The starting design is a 64-residue minibinder against signal peptidase I from an uncultured Acetatifactor species. Structures and binding effects here are model predictions, and experiments might show something different.

Target sequence: MIKRKSIFTIIAVVLLTFYISRYYYQVCLIHGSSMEPAYHSWQLTLIDRRSAIPQPGTVIAVRCQELNATIVKRVVAVPGDTLFIQNGFLYVNGAKSPAVSPAAYYEYAGIAADVITLKEGEYFVLGDNCSESIDSRNESVGIISAQDILGEIIPQRSSW

Starting design: MHDMFDAFFIVERFSRRARRGEVLSPAEEREYKDALRRFNRLLRANMGIRLVFADKDAEILRHQ

Folding the sequences together gives this model.
């Protein structure tokens, strides 16, 4: 037989768990194909609102003021990195980067045609499906400020 | 909830047309933009879900 004290405790834990979960996570629905094959259009994912500072390879949700929208892209460079795109390949700190995948080929270099050095709190993001992606190469998105990052996407997936 | 599904179907219809390479008229782009904003708002209100963009269609939402 469960005592009343135990029932109250169970209810309190459930309520606290729901409250905490809503604070830490945001359910999101992906629209579009720029993150294929890792993520598909109409796929449900979570944003981890308390995620750590993103590392290269991390998929994040970002508020983009110019687009008046929230976008999902993969971090390829972080504060302090120097990057450029040349002959279809991304270079980070002087070395060819796998970027989003070993097979990625960037016909469009955008703003990364010139060398970019990322300052504190600055990130560079690319979509996994580079021909279908509006990302940091485009002036409408550009370099990402840390304060516009909503969090990491759960689950994290690789394009390869 | 009915309004959310209506908005979804409009979004899906335009997304399919854009994927097939169709160029939308200015009036159709406005209709698609309005449907996207409406769907995102209703999705959040009814289900607590945020719409996030992983495509070129996000350019439709760009500030004038």
């Amino acid at each position: 037989m469960i005592k009343r004290k135990s029932i109250f405790t169970i209810i309190a834990v459930v309520l606290l768990t729901f409250y905490i979960s809503r604070y830490y996570y945001q359910v999101c629905l992906i629209h579009g194909s720029s993150m294929e094959p890792a993520y598909h259009s109409w796929q449900l994912t979570l944003i981890d609102r308390r995620s750590a500072i993103p590392q290269p390879g991390t998929v994040i949700a970002v508020r983009c003021q110019e687009l008046n929208a929230t976008i999902v892209k993969r971090v390829v460079a972080v504060p302090g990195d120097t990057l450029f795109i040349q002959n279809g390949f991304l270079y980070v700190n002087g070395a060819k980067s796998p970027a989003v995948s070993p097979a990625a080929y960037y016909e469009y270099a955008g703003i990364a045609a010139d060398v970019i050095t990322l300052k504190e709190g600055e990130y560079f993001v690319l979509g996994d499906n580079c021909s279908e992606s509006i990302d940091s190469r485009n002036e409408s998105v550009g370099i990402i400020s840390a304060q516009d990052i909503l969090g990491e996407i759960i689950p994290q997936r690789s394009s390869w | 909830m009915h309004d959310m599904f209506d908005a979804f179907f409009i979004v899906e219809r335009f997304s399919r047309r854009a994927r097939r390479g169709e160029v939308l008229s200015p009036a159709e782009e406005r209709e698609y933009k309005d449907a996207l904003r409406r769907f995102n708002r209703l999705l959040r209100a009814n289900m607590g879900i945020r719409l996030v963009f992983a495509d070129k269609d996000a350019e439709i939402l760009r500030h004038q």

The binder lays a short strand, Arg50 to Phe53, between the target's segments around Leu29 and Thr70, pairing backbones with both. Its first two helices cover the target's Trp42 and Leu29, while its third reaches the target's Glu132, Ile134 and Ser140. Each variant makes one mutation in the reference, the best binder design so far.

## Variant 1: Asn40Arg

Q: What does Asn40Arg do in the binder's second helix?

A: The variant is a better predicted binder and becomes the reference. Asn40 has no steady target contact, whereas arginine hydrogen-bonds to the backbone of the target's Asn68, probably helped by its longer reach. Elsewhere, the binder's Asp57 gains contact with the target's His31, and its Leu51 loses it.

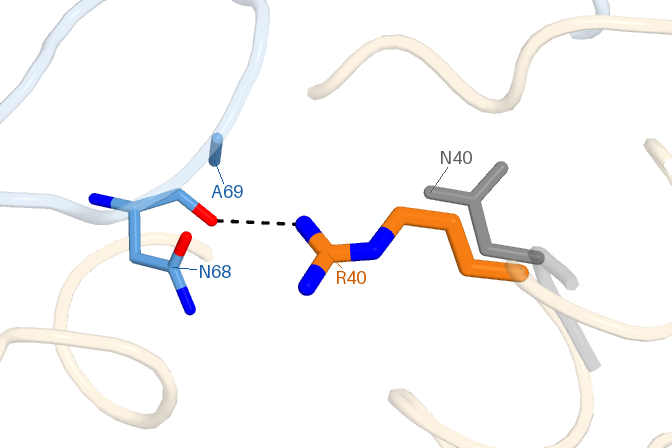
Asn40Arg near the target's Asn68 and Ala69, with the old side chain gray, the new one orange and target residues blue. Only one of the repeated predictions is pictured each time, with dashes for its possible hydrogen bonds; the text follows the consensus of the predictions, so the two can differ.

## Variant 2: Asp57Asn

Q: How does Asp57Asn, in the third helix, fare?

A: It gives a much poorer predicted binder. Asp57 rests against the target's His31, and asparagine is a neutral residue of similar shape. The variant cannot be placed reliably on the target, so there are no new contacts to explain the drop.

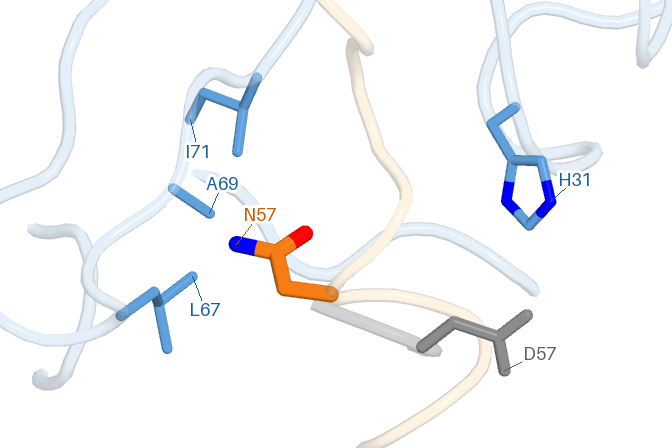
Asp57Asn with the target's His31, Leu67, Ala69 and Ile71.

## Variant 3: Val52Arg

Q: What follows from Val52Arg in the binder's strand?

A: This is a far poorer predicted binder. Val52 nestles among the target's Cys28, Ile30, Thr70 and Val72 while pairing backbones with the target's Leu29 and His31. No dependable pose emerges with arginine, which is probably too long and too charged for this largely nonpolar site.

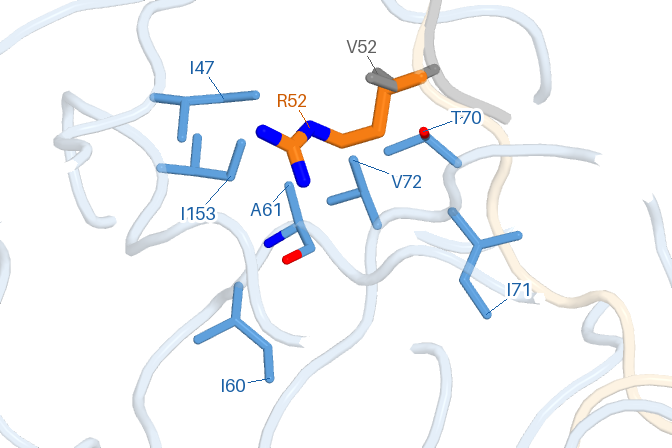
Val52Arg laid onto the reference's pose, with the target's Ile47, Thr70, Ile71 and Val72.

## Variant 4: Lys56Arg

Q: Does Lys56Arg, in the third helix, make a difference?

A: Predicted binding is about the same, and the reference stays. Lys56 lies against the target's Glu132 and Ile134. Arginine keeps the latter contact and hydrogen-bonds to the backbone of the target's Ser131. The binder's Arg44 and Arg50 also come near the target's like-charged Arg49, which may offset any gain.

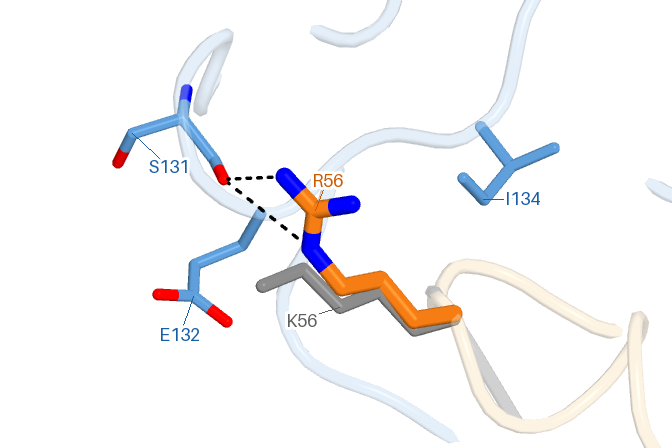
Lys56Arg beside the target's Ser131, Glu132 and Ile134.

## Variant 5: Leu51Trp

Q: What happens with Leu51Trp in the strand?

A: The result is a poorer predicted binder. Leu51 touches the target's Leu29, and tryptophan extends to the target's His31 and Trp42 as well. However, the binder's Ser15 and Asp57 lose the target's His31, and its Phe39 loses the target's Leu29. The large ring seems to gain contacts by displacing its neighbours.

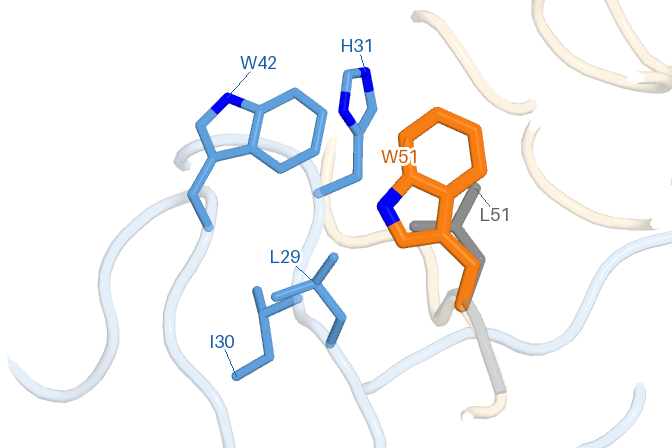
Leu51Trp with the target's Leu29, Ile30, His31 and Trp42.

## Variant 6: Asp57His

Q: How does Asp57His compare in the third helix?

A: It is about an equal predicted binder, so Asp57 stays. Histidine gives up the contact with the target's His31 and finds no lasting replacement. Neither that contact nor the negative charge appears essential, which leaves the asparagine result unexplained.

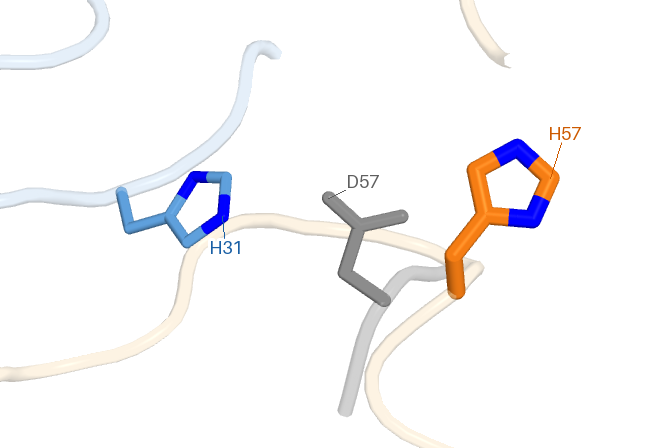
Asp57His near the target's His31.

## Variant 7: Ile49Leu

Q: What does Ile49Leu do in the loop before the strand?

A: It makes a much poorer predicted binder. Ile49 fits against the target's Val27, Cys28, Leu29 and Leu44, but leucine retains only the valine. The binder's His63 also loses its backbone bond with the target's Glu66. These side chains are equal in size, so the fit likely depends on isoleucine branching closer to the backbone.

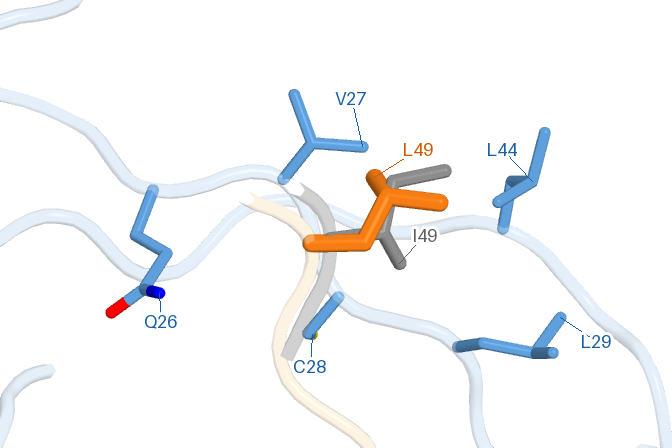
Ile49Leu with the target's Val27, Cys28, Leu29 and Leu44.

## Variant 8: Ala54Glu

Q: And Ala54Glu, in the loop after the strand?

A: A far poorer predicted binder results. Ala54 pairs backbones with the target's His31, Ser33 and Ser34, and glutamate keeps only the His31 pairing. It gains a backbone hydrogen bond to the target's Lys73 and presses against the target's Ile30, Gly32, Ser34, Met35 and Val72. Pushing a charge into this close, partly nonpolar space probably costs more than the added contacts return.

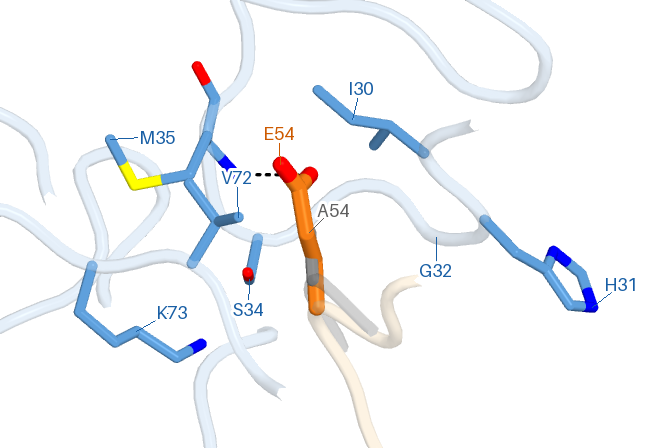
Ala54Glu among the target's Ile30, His31, Ser34, Met35, Val72 and Lys73.

## Variant 9: Lys56Val

Q: What comes of Lys56Val in the third helix?

A: The variant is a much poorer predicted binder, and its placement is uncertain. Both lysine and arginine reach the target's Ile134 and carry a positive charge suited to the target's nearby Glu132. Valine is short, neutral and less comfortable in a helix, any of which could contribute.

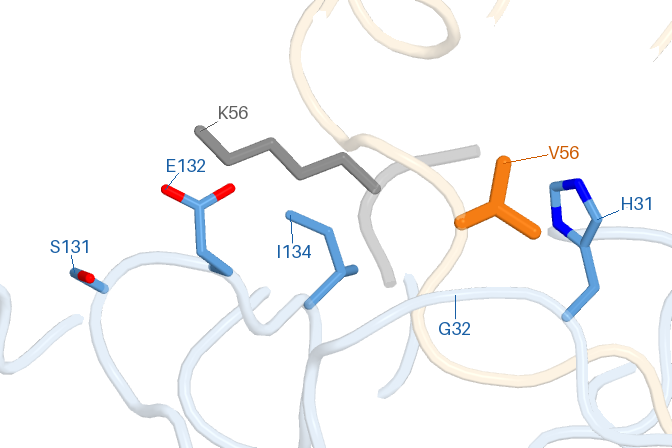
Lys56Val laid onto the reference's pose, with the target's Ser131, Glu132 and Ile134.

## Variant 10: Arg40Leu

Q: Where does Arg40Leu, in the second helix, lead?

A: It leads to a far poorer predicted binder. Leucine's side chain cannot donate arginine's hydrogen bond to the backbone of the target's Asn68, and it makes no steady target contact. A new hydrogen bond from the binder's Arg50 to the target's Thr70 apparently fails to compensate.

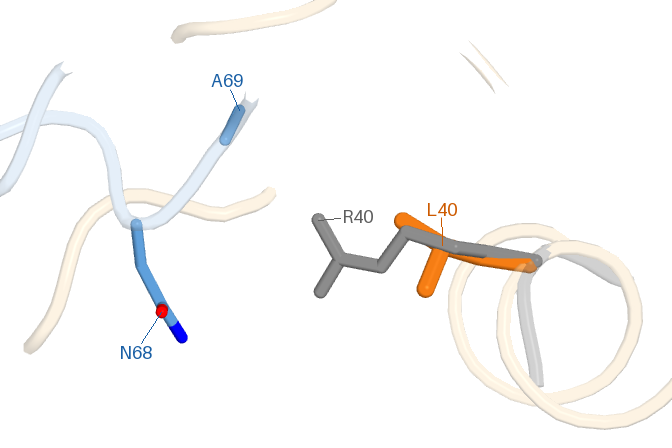
Arg40Leu near the target's Asn68 and Ala69.

## Variant 11: Arg50Lys

Q: How does the strand respond to Arg50Lys?

A: This is a comparable predicted binder, and Arg50 is kept. Like arginine, lysine lies along the target's Gln26, Thr70 and Leu150 and pairs backbones with the target's Val27 and Leu29. It also touches the target's Cys28. Either long side chain seems able to cover this surface.

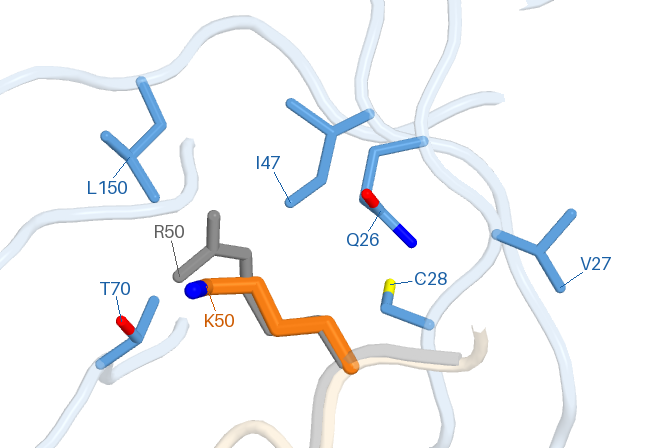
Arg50Lys with the target's Gln26, Val27, Cys28, Thr70 and Leu150.

## Variant 12: Arg40His

Q: What about Arg40His in the second helix?

A: It is a much poorer predicted binder. The bond to the backbone of the target's Asn68 disappears, and nothing steady replaces it at this position. Histidine can donate hydrogen bonds, as can the original asparagine, so arginine's advantage probably lies in its length or its charge.

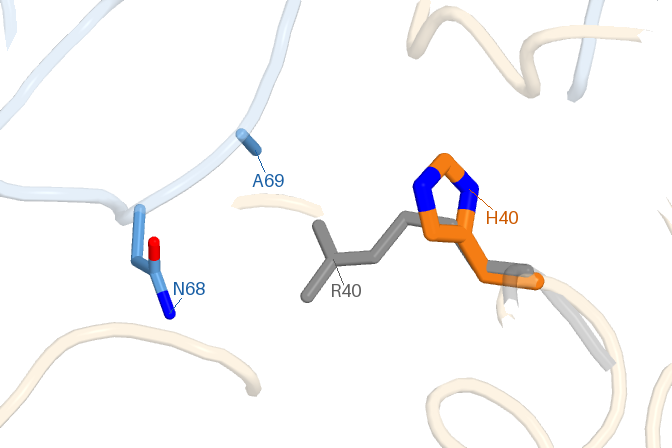
Arg40His near the target's Asn68 and Ala69.

## Variant 13: Leu36Glu

Q: What is the effect of Leu36Glu in the second helix?

A: The mutation yields a poorer predicted binder. Neither residue holds a target contact, yet the binder's Ala54 shifts, losing its backbone pairing with the target's Ser33 and Ser34 and bonding to the target's Lys73. The effect looks indirect, perhaps because leucine supports the binder's own fold.

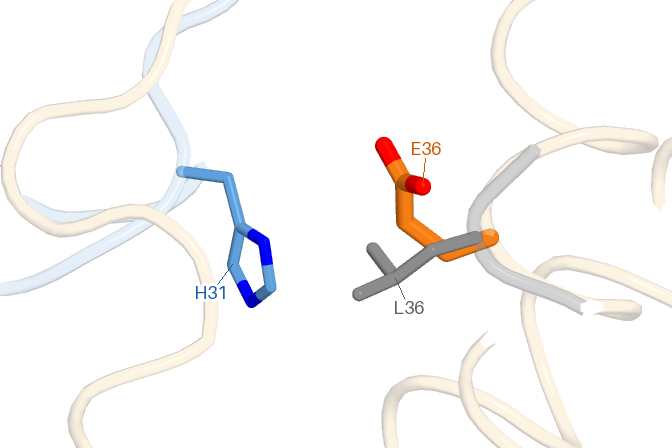
Leu36Glu with the target's His31.

## Variant 14: His63Tyr

Q: How does His63Tyr, near the binder's C-terminus, turn out?

A: It is neither a better nor a poorer predicted binder, so His63 remains. Histidine pairs backbones with the target's Glu66 and touches the target's Asn68, while tyrosine holds neither contact. This end of the chain seems to contribute little.

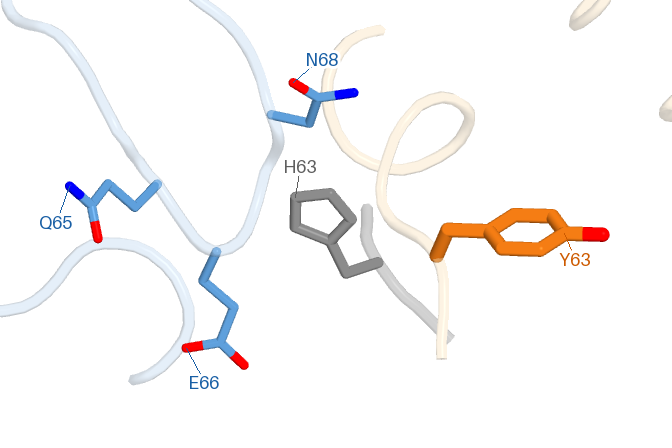
His63Tyr beside the target's Gln65, Glu66 and Asn68.

## Variant 15: Ala58Val

Q: What does Ala58Val do in the third helix?

A: It produces a better predicted binder, which takes over as the reference and retains Arg40. Ala58 only grazes the target's Leu67 and Ile71, whereas valine settles against that leucine, plausibly filling a small hydrophobic gap. The binder's Asp57 loses contact with the target's His31, again suggesting that this contact is dispensable.

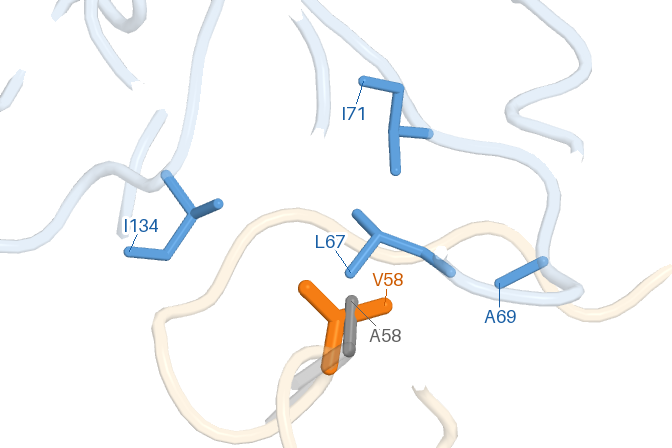
Ala58Val with the target's Leu67, Ala69, Ile71 and Ile134.

## Variant 16: Val52Arg

Q: With Val58 in place, how does Val52Arg fare in the strand?

A: Once more it is a far poorer predicted binder with no trustworthy pose. Valine still sits among the target's Cys28, Ile30, Thr70 and Val72, and the change in the third helix apparently makes this site no more welcoming to a long, charged side chain.

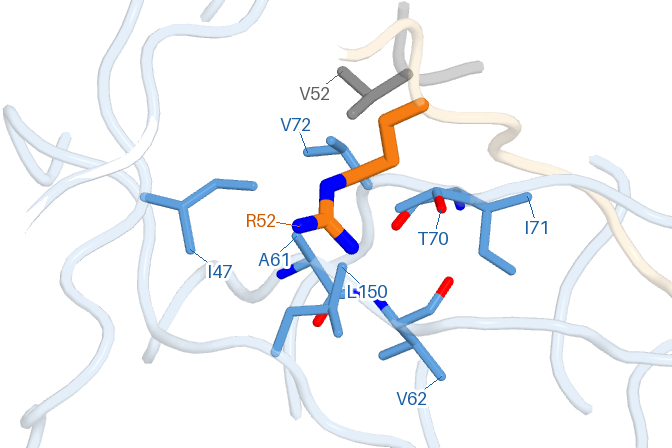
Val52Arg laid onto the updated reference's pose, with the target's Ile47, Thr70, Ile71 and Val72.

## Variant 17: Arg62Lys

Q: What does Arg62Lys change in the C-terminal loop?

A: Predicted binding is essentially unchanged, and Arg62 stays. Both residues touch the target's Leu67 and form a salt bridge with the target's Glu66, so either positive side chain appears to serve. The binder's His63 loses its backbone bond to that glutamate without evident cost.

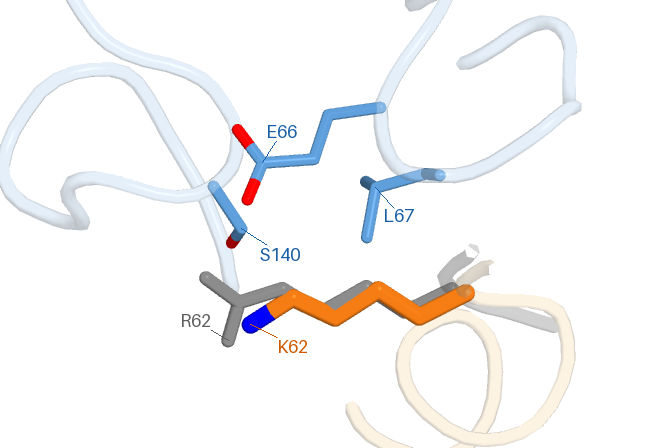
Arg62Lys with the target's Glu66, Leu67 and Ser140.

## The final design

The best design carries Asn40Arg and Ala58Val. It is a far better predicted binder than the starting design, and its interface is modelled with confidence.

Final sequence: MHDMFDAFFIVERFSRRARRGEVLSPAEEREYKDALRRFRRLLRANMGIRLVFADKDVEILRHQ

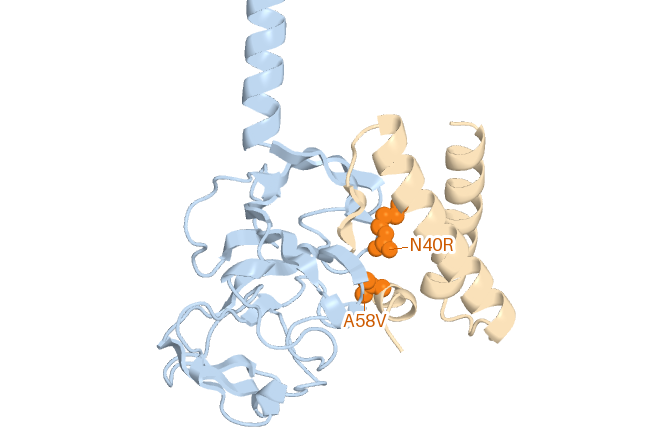
The final complex, with the target pale blue, the binder pale orange and the changed side chains, Arg40 and Val58, as orange spheres.

## What this target wants

The predictions favor a binder whose strand pairs with the target's backbone on both sides, flanked by helices that cover the target's Trp42 and Leu29 with nonpolar side chains. Along this central stretch of the binder, they favor isoleucine at 49, a long side chain such as arginine or lysine at 50, a modest hydrophobe at 51, valine at 52 and a small residue at 54.

Around that core, they favor arginine at binder position 40 to reach the backbone of the target's Asn68, and valine at 58 against the target's Leu67. Lysine or arginine suits position 56, near the target's Glu132 and Ile134, and position 62, near the target's Glu66. Position 63 appears more forgiving.

The predictions disfavor long or charged side chains at binder positions 52 and 54, a bulky ring at 51, leucine at 49, shorter residues at 40 and 56, glutamate at 36 and, for unclear reasons, asparagine at 57. Added contacts are a poor guide when they come at the expense of the existing packing and backbone pairing.